A surface that mixes exposed aromatic rings, a polar loop and charged side chains poses a chemical problem: a binder must cover the nonpolar groups while compensating any polar groups it removes from water. Here that surface belonged to DNA polymerase III subunit chi from Thermoanaerobaculum, and the binder was a helical miniprotein of 66 residues. All structures and binding effects came from computation, not experiment.

Target sequence: MVLLHRLSGSKKALDACRLVEKLYLAGEKVVVWFQDQGRAAIFDQYLWTFSDTSFVPHRLVVEKGEVEEPVAIVVGELVNPNQASHLVVVEPPKNYKGIRGFTQVHDLLLAGEERKDKWEAAGFQVEEARTR

Starting binder: SVLEIIKEILRVAKNAGDRELAVEAVKIAKELYREYRAGGKSVEDKIIRELIEEGKEVVEEIEASN

Modelled complex:
């Protein structure tokens, strides 16, 4: 199932950090999926420091293999190196290969972005996240 | 050790109600965690993770008192 998170601000990276932290604190494992290496590298650094008390153990995946961290940041090719049930989609997918391996998919949408029809055409159930 | 120094800083920050000192201790512990993860040392990363969580609690306690 794909859960659409419609963001009210223009700061997708901050909202992604908050969602990932919420999932981590709930005891969930997460893959965070980027398409752009530079944006993933920025997110990797920002996830360490986005708030004074934040602590979300994570790893930007650069080599094949499993990782111990509860949050893995992957770029381009979708892999699940930490056996996560949650996928956080930060950038529009280039393909849907491997997405069905996750129990819950979170898609972050800025104002003016829409992907519900694309997810449905790819065969996914789509629901709206609560934004409050 | 560096870990014991961080623990002492957190104790001092908690007793003094010094939020900024506690935040600095947490920042140092996070940097140490990242360094140990780069070296693949899993035993010490659990100890450092627990210290970071303790520091987070200290910051929250100080903020709740204000």
């Amino acid at each position: 199932m794909v859960l659409l998170h419609r963001l009210s601000g223009s700061k997708k990276a901050l909202d992604a950090c908050r969602l990932v932290e919420k999932l981590y604190l709930a005891g969930e494992k997460v893959v965070v999926w980027f398409q752009d290496q530079g944006r993933a590298a920025i997110f990797d650094q920002y996830l360490w420091t986005f708030s004074d008390t934040s602590f979300v153990p994570h790893r930007l995946v650069v080599e094949k293999g499993e990782v111990e961290e509860p949050v893995a940041i992957v770029v381009g090719e979708l892999v699940n190196p930490n056996q996560a049930s949650h996928l956080v989609v930060v950038e529009p997918p280039k393909n849907y290969k491997g997405i069905r391996g996750f129990t819950q998919v979170h898609d972050l949408l800025l104002a003016g972005e829409e992907r519900k029809d694309k997810w449905e055409a790819a065969g996914f159930q789509v629901e709206e996240a609560r934004t409050r | 050790s560096v870990l014991e120094i961080i623990k002492e800083i957190l104790r001092v920050a908690k007793n003094a109600g010094d939020r900024e000192l506690a935040v600095e201790a947490v920042k140092i512990a996070k940097e140490l965690y990242r360094e140990y993860r780069a070296g693949g040392k899993s035993v010490e990363d659990k100890i450092i993770r627990e210290l970071i969580e303790e520091g987070k609690e200290v910051v929250e306690e100080i903020e709740a008192s204000n």

Each mutant was compared with the parent sequence, meaning the best design up to that point. Residues belong to the binder unless assigned to the target.

## Mutant 1

Isoleucine was put in place of Tyr33, which lay against target Trp48, Phe55 and Pro57, and phenylalanine in place of Glu53, which grazed target Phe55. The mutant ranked lower. It could not be placed reliably on the target, perhaps because isoleucine could not span the three rings that tyrosine had covered.

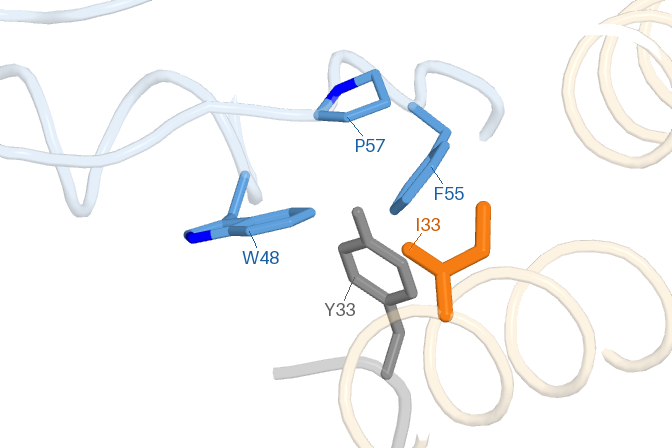
Isoleucine (orange) in place of Tyr33 (gray), with target Trp48, Phe55 and Pro57 (blue). These views use one predicted model apiece and draw its polar contacts as dashes; a bond that most other predictions lack is treated as absent in the text.

## Mutant 2

This mutant had phenylalanine in place of Arg34, which touched target Trp48, and leucine in place of Lys56, which touched target Thr53. The predicted effect was negative. The binding mode was uncertain, leaving it unclear why greater hydrophobicity did not help.

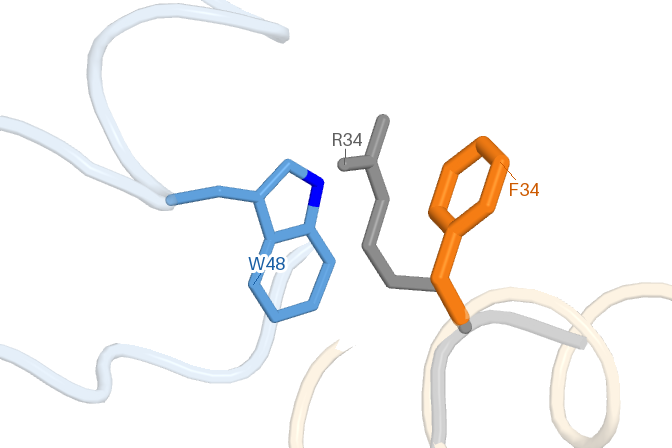
Phenylalanine in place of Arg34, overlaid on the parent pose beside target Trp48.

## Mutant 3

Phenylalanine stood in place of Lys30 and lysine in place of Arg34, both on helix 2. Lys30 had hydrogen-bonded to the backbone of target Trp48 and Ser54 and touched target Phe55, while Arg34 met target Trp48. The mutant underperformed in silico. No dependable complex emerged, plausibly because a phenyl ring cannot donate those hydrogen bonds.

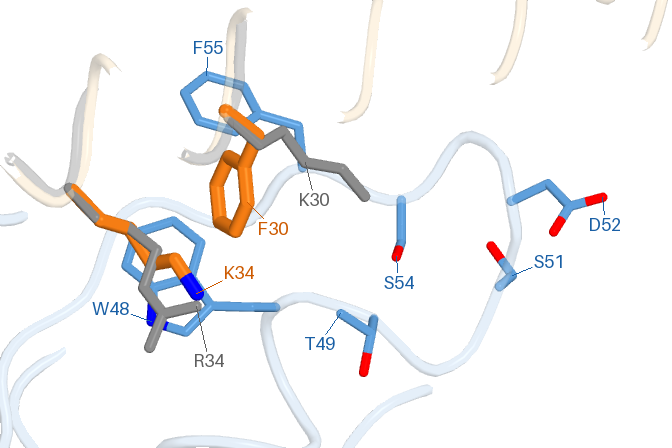
Phenylalanine and lysine in place of Lys30 and Arg34, overlaid on the parent pose near target Trp48, Ser54 and Phe55.

## Mutant 4

Glutamate was introduced in place of the hydrogen-bonding Lys30, and leucine in place of Ile52; both old residues touched target Phe55. The mutant ranked far worse, and its orientation was unresolved. A carboxylate would probably repel the backbone oxygens that had accepted lysine's hydrogen bonds.

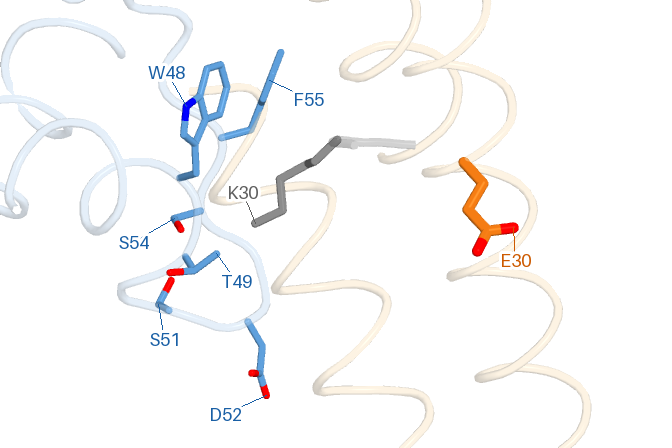
Glutamate in place of Lys30, overlaid on the parent pose near target Trp48, Ser54 and Phe55.

## Mutant 5

The replacements were methionine in place of Ser1 and lysine in place of Glu61, neither of which had a persistent target contact. The predicted effect was positive, and this became the parent sequence.

Neither new residue engaged the target, so the benefit was presumably indirect. The binder shifted, bringing Leu10, Val26 and Lys30 against target Phe55, Thr53 and Trp48, respectively. Arg49 and Ile52 on helix 3 left target Phe55, and Arg37 lost its backbone hydrogen bond to target Arg59.

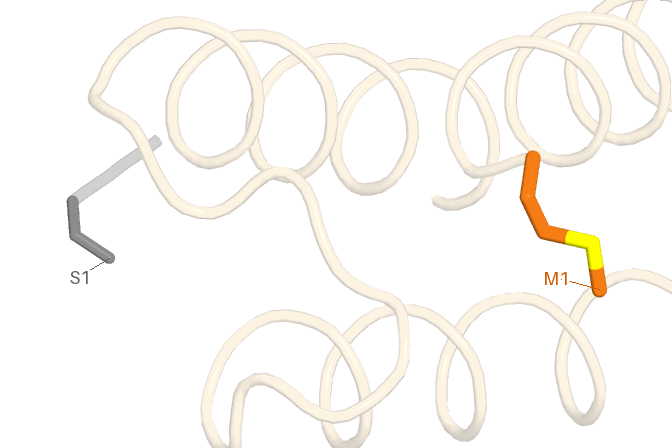
Methionine in place of Ser1, with the old binder overlaid on the new pose and no target residue nearby.

## Mutant 6

Isoleucine was put in place of Val23, which touched target Asp52, and glutamate in place of Ile52, now out of contact. The mutant ranked far higher, and both replacements were retained.

Ile23 still touched target Asp52, and Glu52 made no lasting contact. On helix 1, however, Leu3 reached target Phe55 and Pro57, and Lys14 hydrogen-bonded to the backbone of target Thr53. A charge on helix 3 may have favored turning helix 1 toward the target.

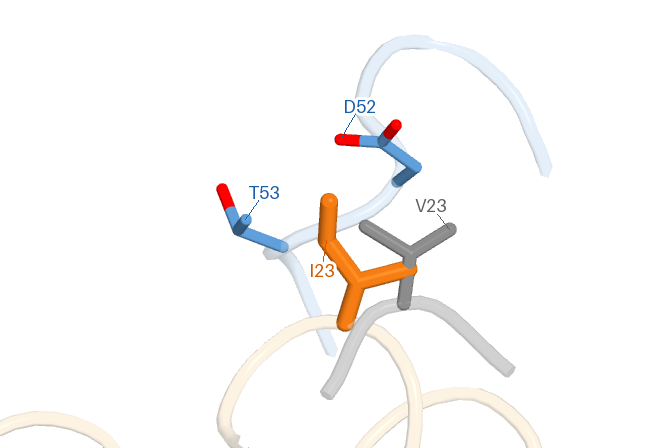
Isoleucine in place of Val23, with target Asp52 and Thr53.

## Mutant 7

Asparagine in place of Asp18 and leucine in place of Glu52 neutralized two residues outside the interface. The mutant ranked lower. Neither new residue met the target. Arg34 regained target Trp48 and Arg37 formed a salt bridge with target Glu69, but the recent Leu3 and Lys14 contacts disappeared, consistent with an indirect role for Glu52.

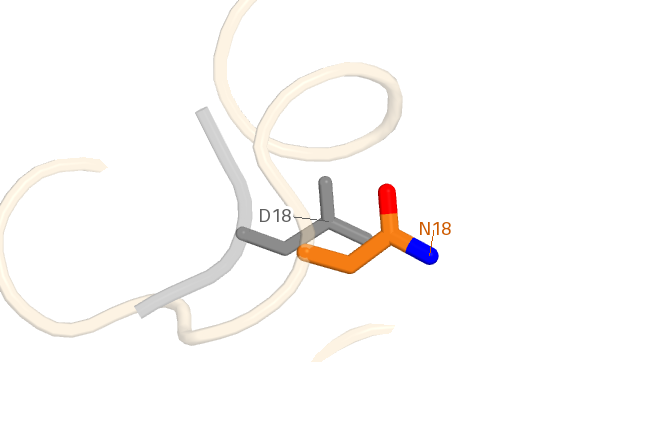
Asparagine in place of Asp18, with the old binder overlaid on the new pose and no target residue nearby.

## Mutant 8

Proline stood in place of Leu10, which touched target Phe55, and isoleucine in place of Arg37, which lay along target Arg59 and hydrogen-bonded to the backbone of target His58. The pair was predicted to be very harmful, and gave no reliable complex. Proline probably disrupted helix 1, while isoleucine's side chain could not supply the hydrogen bond.

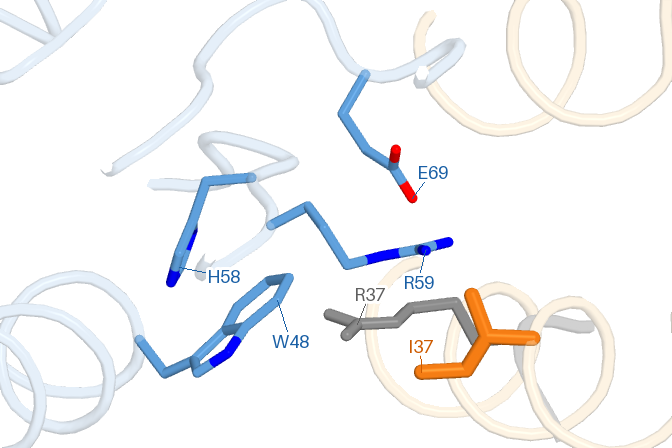
Isoleucine in place of Arg37, with target Trp48, His58, Arg59 and Glu69.

## Mutant 9

This mutant carried glutamate in place of Ala29, which grazed target Phe55, and methionine in place of Lys30, by now bonded to the backbone of target Trp48, Ser51 and Ser54. It ranked far lower and had no well-defined placement. Likely causes were the missing ammonium group and a new charge beside the target's aromatic ring.

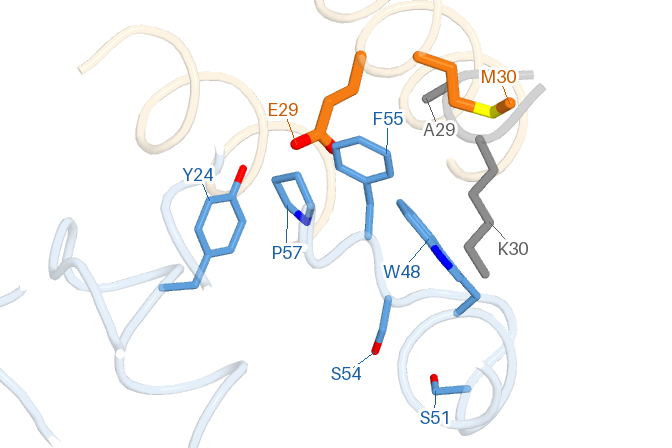
Glutamate and methionine in place of Ala29 and Lys30, overlaid on the parent pose near target Trp48, Ser51, Ser54 and Phe55.

## Mutant 10

Helix 1 received asparagine in place of Ile6, which rested on target Phe55, and tryptophan in place of Lys14, which bonded to the backbone of target Thr53. The predicted effect was strongly negative. No trustworthy arrangement was found; asparagine may have spoiled the nonpolar cover of target Phe55, or tryptophan may have crowded the loop.

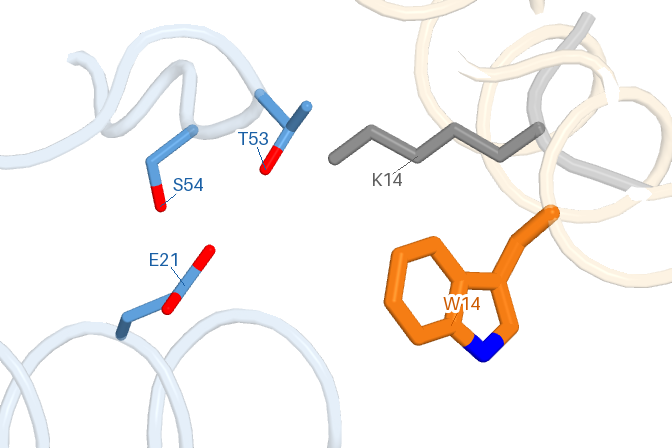
Tryptophan in place of Lys14, with target Glu21, Thr53 and Ser54.

## Mutant 11

Valine was put in place of Ile23, which touched target Asp52, and glutamate in place of the noncontacting Lys46. The pair was predicted to be harmless but brought no gain, so the parent sequence stood. Val23 kept the contact, although Tyr36 lost a hydrogen bond to target Glu68 and Arg37 left target Arg59. Isoleucine's extra carbon therefore seemed dispensable.

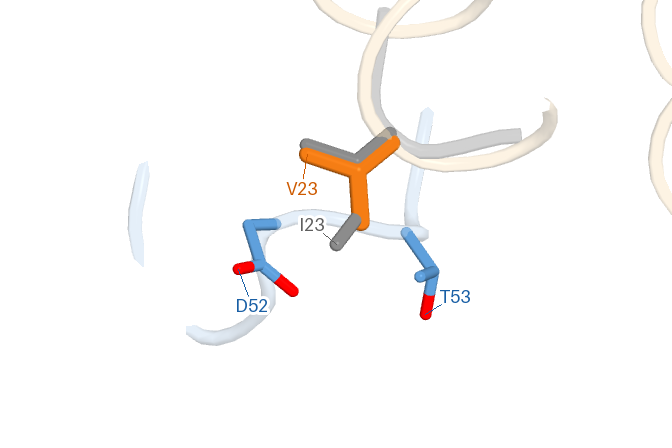
Valine in place of Ile23, with target Asp52 and Thr53.

## Mutant 12

Asparagine stood in place of Ile23, beside target Asp52, and phenylalanine in place of Tyr33, which contacted target Trp48, Phe55, Pro57 and Glu69 and hydrogen-bonded to the last. The mutant underperformed greatly in silico. Phe33 preserved the packing but lacked the bonding hydroxyl, and Asn23 only brushed target Thr53. Either loss could have outweighed the return of Arg34 to target Trp48.

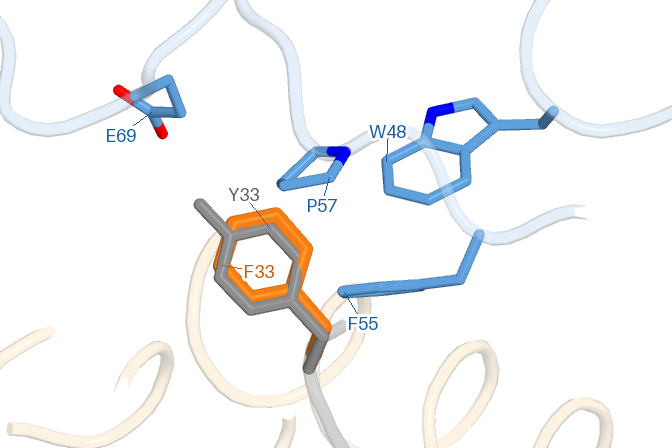
Phenylalanine in place of Tyr33, with target Trp48, Phe55, Pro57 and Glu69.

## Mutant 13

Helix 2 received glutamate in place of Ala22 and methionine in place of Arg34, neither then in steady contact. The mutant outperformed the parent sequence in silico and succeeded it.

Glu22 met target Thr53, Met34 lay against target Trp48, and Ala29 settled on target Phe55, while Lys14 lost its hydrogen bond. Flexible, nonpolar methionine plausibly suited the indole ring, though its contribution was not separated from that of Glu22.

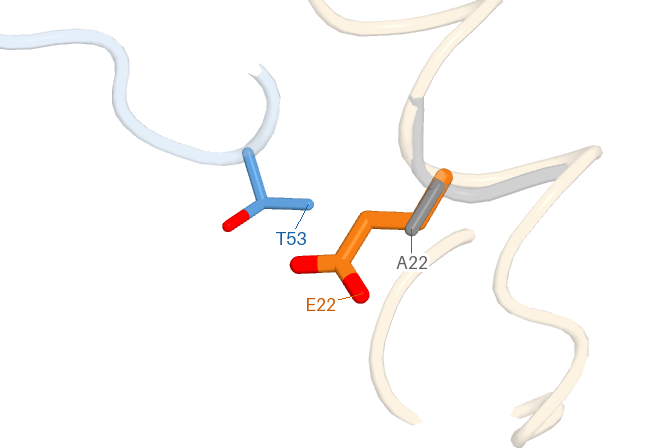
Glutamate in place of Ala22, with target Thr53.

## Mutant 14

Leucine was put in place of Met1, which grazed target Glu68, and isoleucine in place of Met34, which covered target Trp48. The mutant ranked far worse. Leu1 had no lasting contact and Ile34 still touched target Trp48, so the contacts did not explain so large an effect.

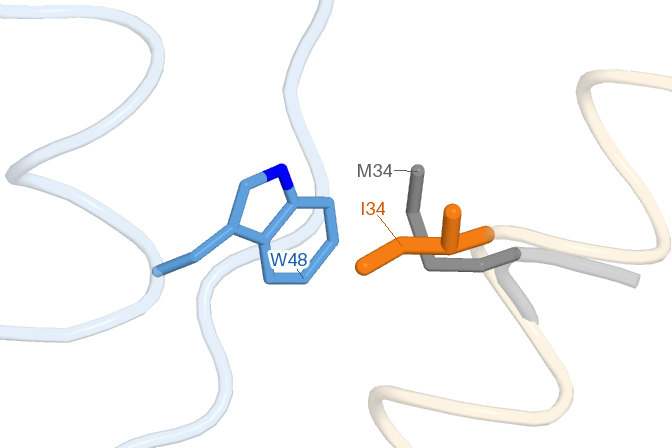
Isoleucine in place of Met34, with target Trp48.

## Mutant 15

Tyrosine in place of Lys30 and histidine in place of Tyr33 altered two hydrogen-bonding residues that both touched target Trp48 and Phe55. The predicted effect was sharply negative, with no credible binding geometry. Tyrosine probably could not reproduce lysine's backbone bonds, and histidine offered a smaller ring with less reach toward target Glu69.

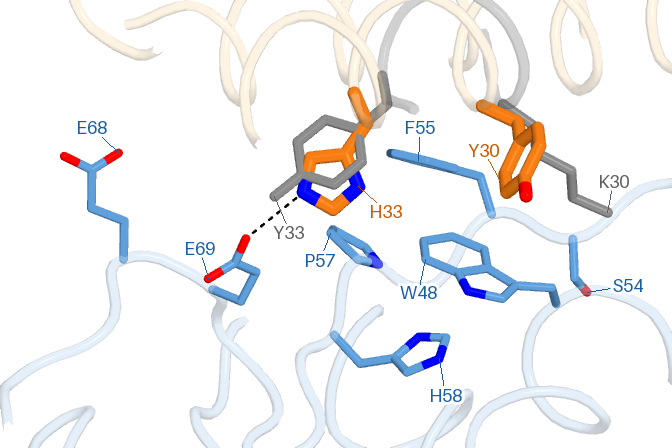
Tyrosine and histidine in place of Lys30 and Tyr33, with target Trp48, Ser54, Phe55, Pro57 and Glu69.

## Mutant 16

This mutant had arginine in place of Lys7, which brushed target Tyr24, and threonine in place of Ala29, which sat against target Phe55. It ranked much lower.

Arg7 only skimmed target Tyr24 and Leu25, and Thr29 made no stable contact. Lys30 lost its packing with target Trp48 and its bond to target Ser51, and Tyr33 its packing with target Glu69. The branched threonine may have been too bulky for a close fit.

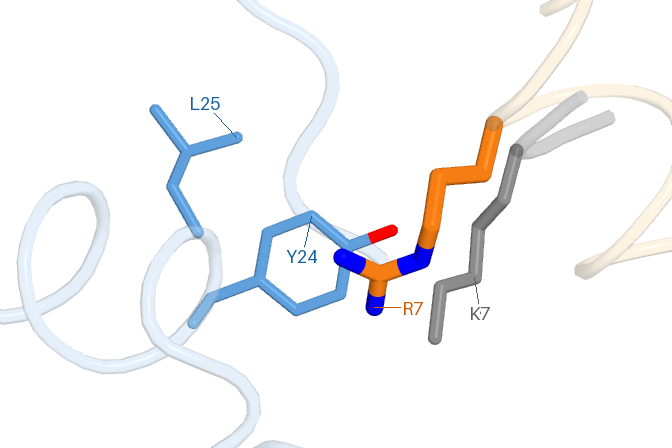
Arginine in place of Lys7, with target Tyr24 and Leu25.

## Mutant 17

Alanine was put in place of both Glu22, which touched target Thr53, and Lys30, which bonded to the target backbone. This was predicted to be very harmful.

Ala22 still touched target Thr53, whereas Ala30 kept only target Phe55. Lys7 gained target Tyr24 and Val26 gained target Ser54, but Leu3 and Ala29 left target Phe55, and Tyr33 left target Pro57. Loss of lysine's hydrogen bonds was the likeliest cause.

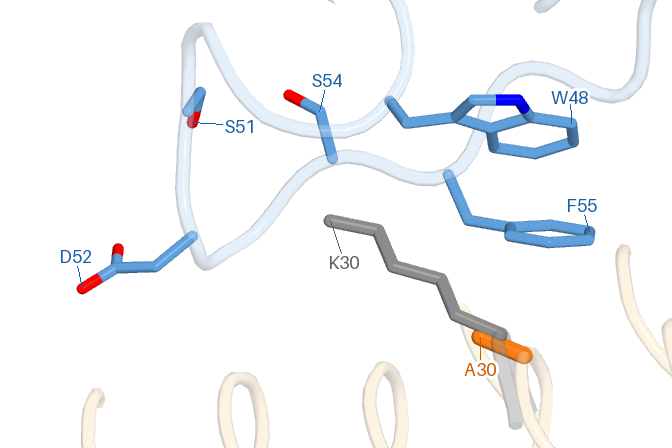
Alanine in place of Lys30, with target Trp48, Ser51, Ser54 and Phe55.

## Final design and site preferences

Mutant 13 was the best overall and ranked far above the start, with a confidently predicted interface. It carried the replacements Met1, Glu22, Ile23, Met34, Glu52 and Lys61.

Final binder: MVLEIIKEILRVAKNAGDRELEIEAVKIAKELYMEYRAGGKSVEDKIIRELEEEGKEVVEKIEASN

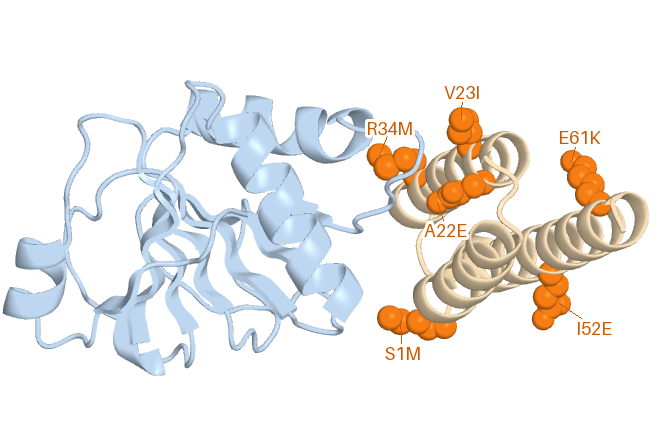
The final complex, with the target pale blue, the binder pale orange and side chains differing from the start as orange spheres.

The predictions favored nonpolar cover of target Phe55 by Leu3, Ile6, Leu10 and a small Ala29, with Met34 on target Trp48. They also favored side chains that both packed and hydrogen-bonded: Lys30 at the backbone of target Trp48, Ser51 and Ser54, Tyr33 across the aromatic patch to target Glu69, and Arg37 at target His58 and Arg59. Glu22 and Val26 covered target Thr53, isoleucine or valine at position 23 suited target Asp52, and glutamate appeared preferable at binder position 52.

Because replacements came in pairs, individual preferences remained inferences. The predictions argued against replacing Lys30 or Tyr33, putting polar residues at positions 6, 23 or 29, and introducing proline into helix 1.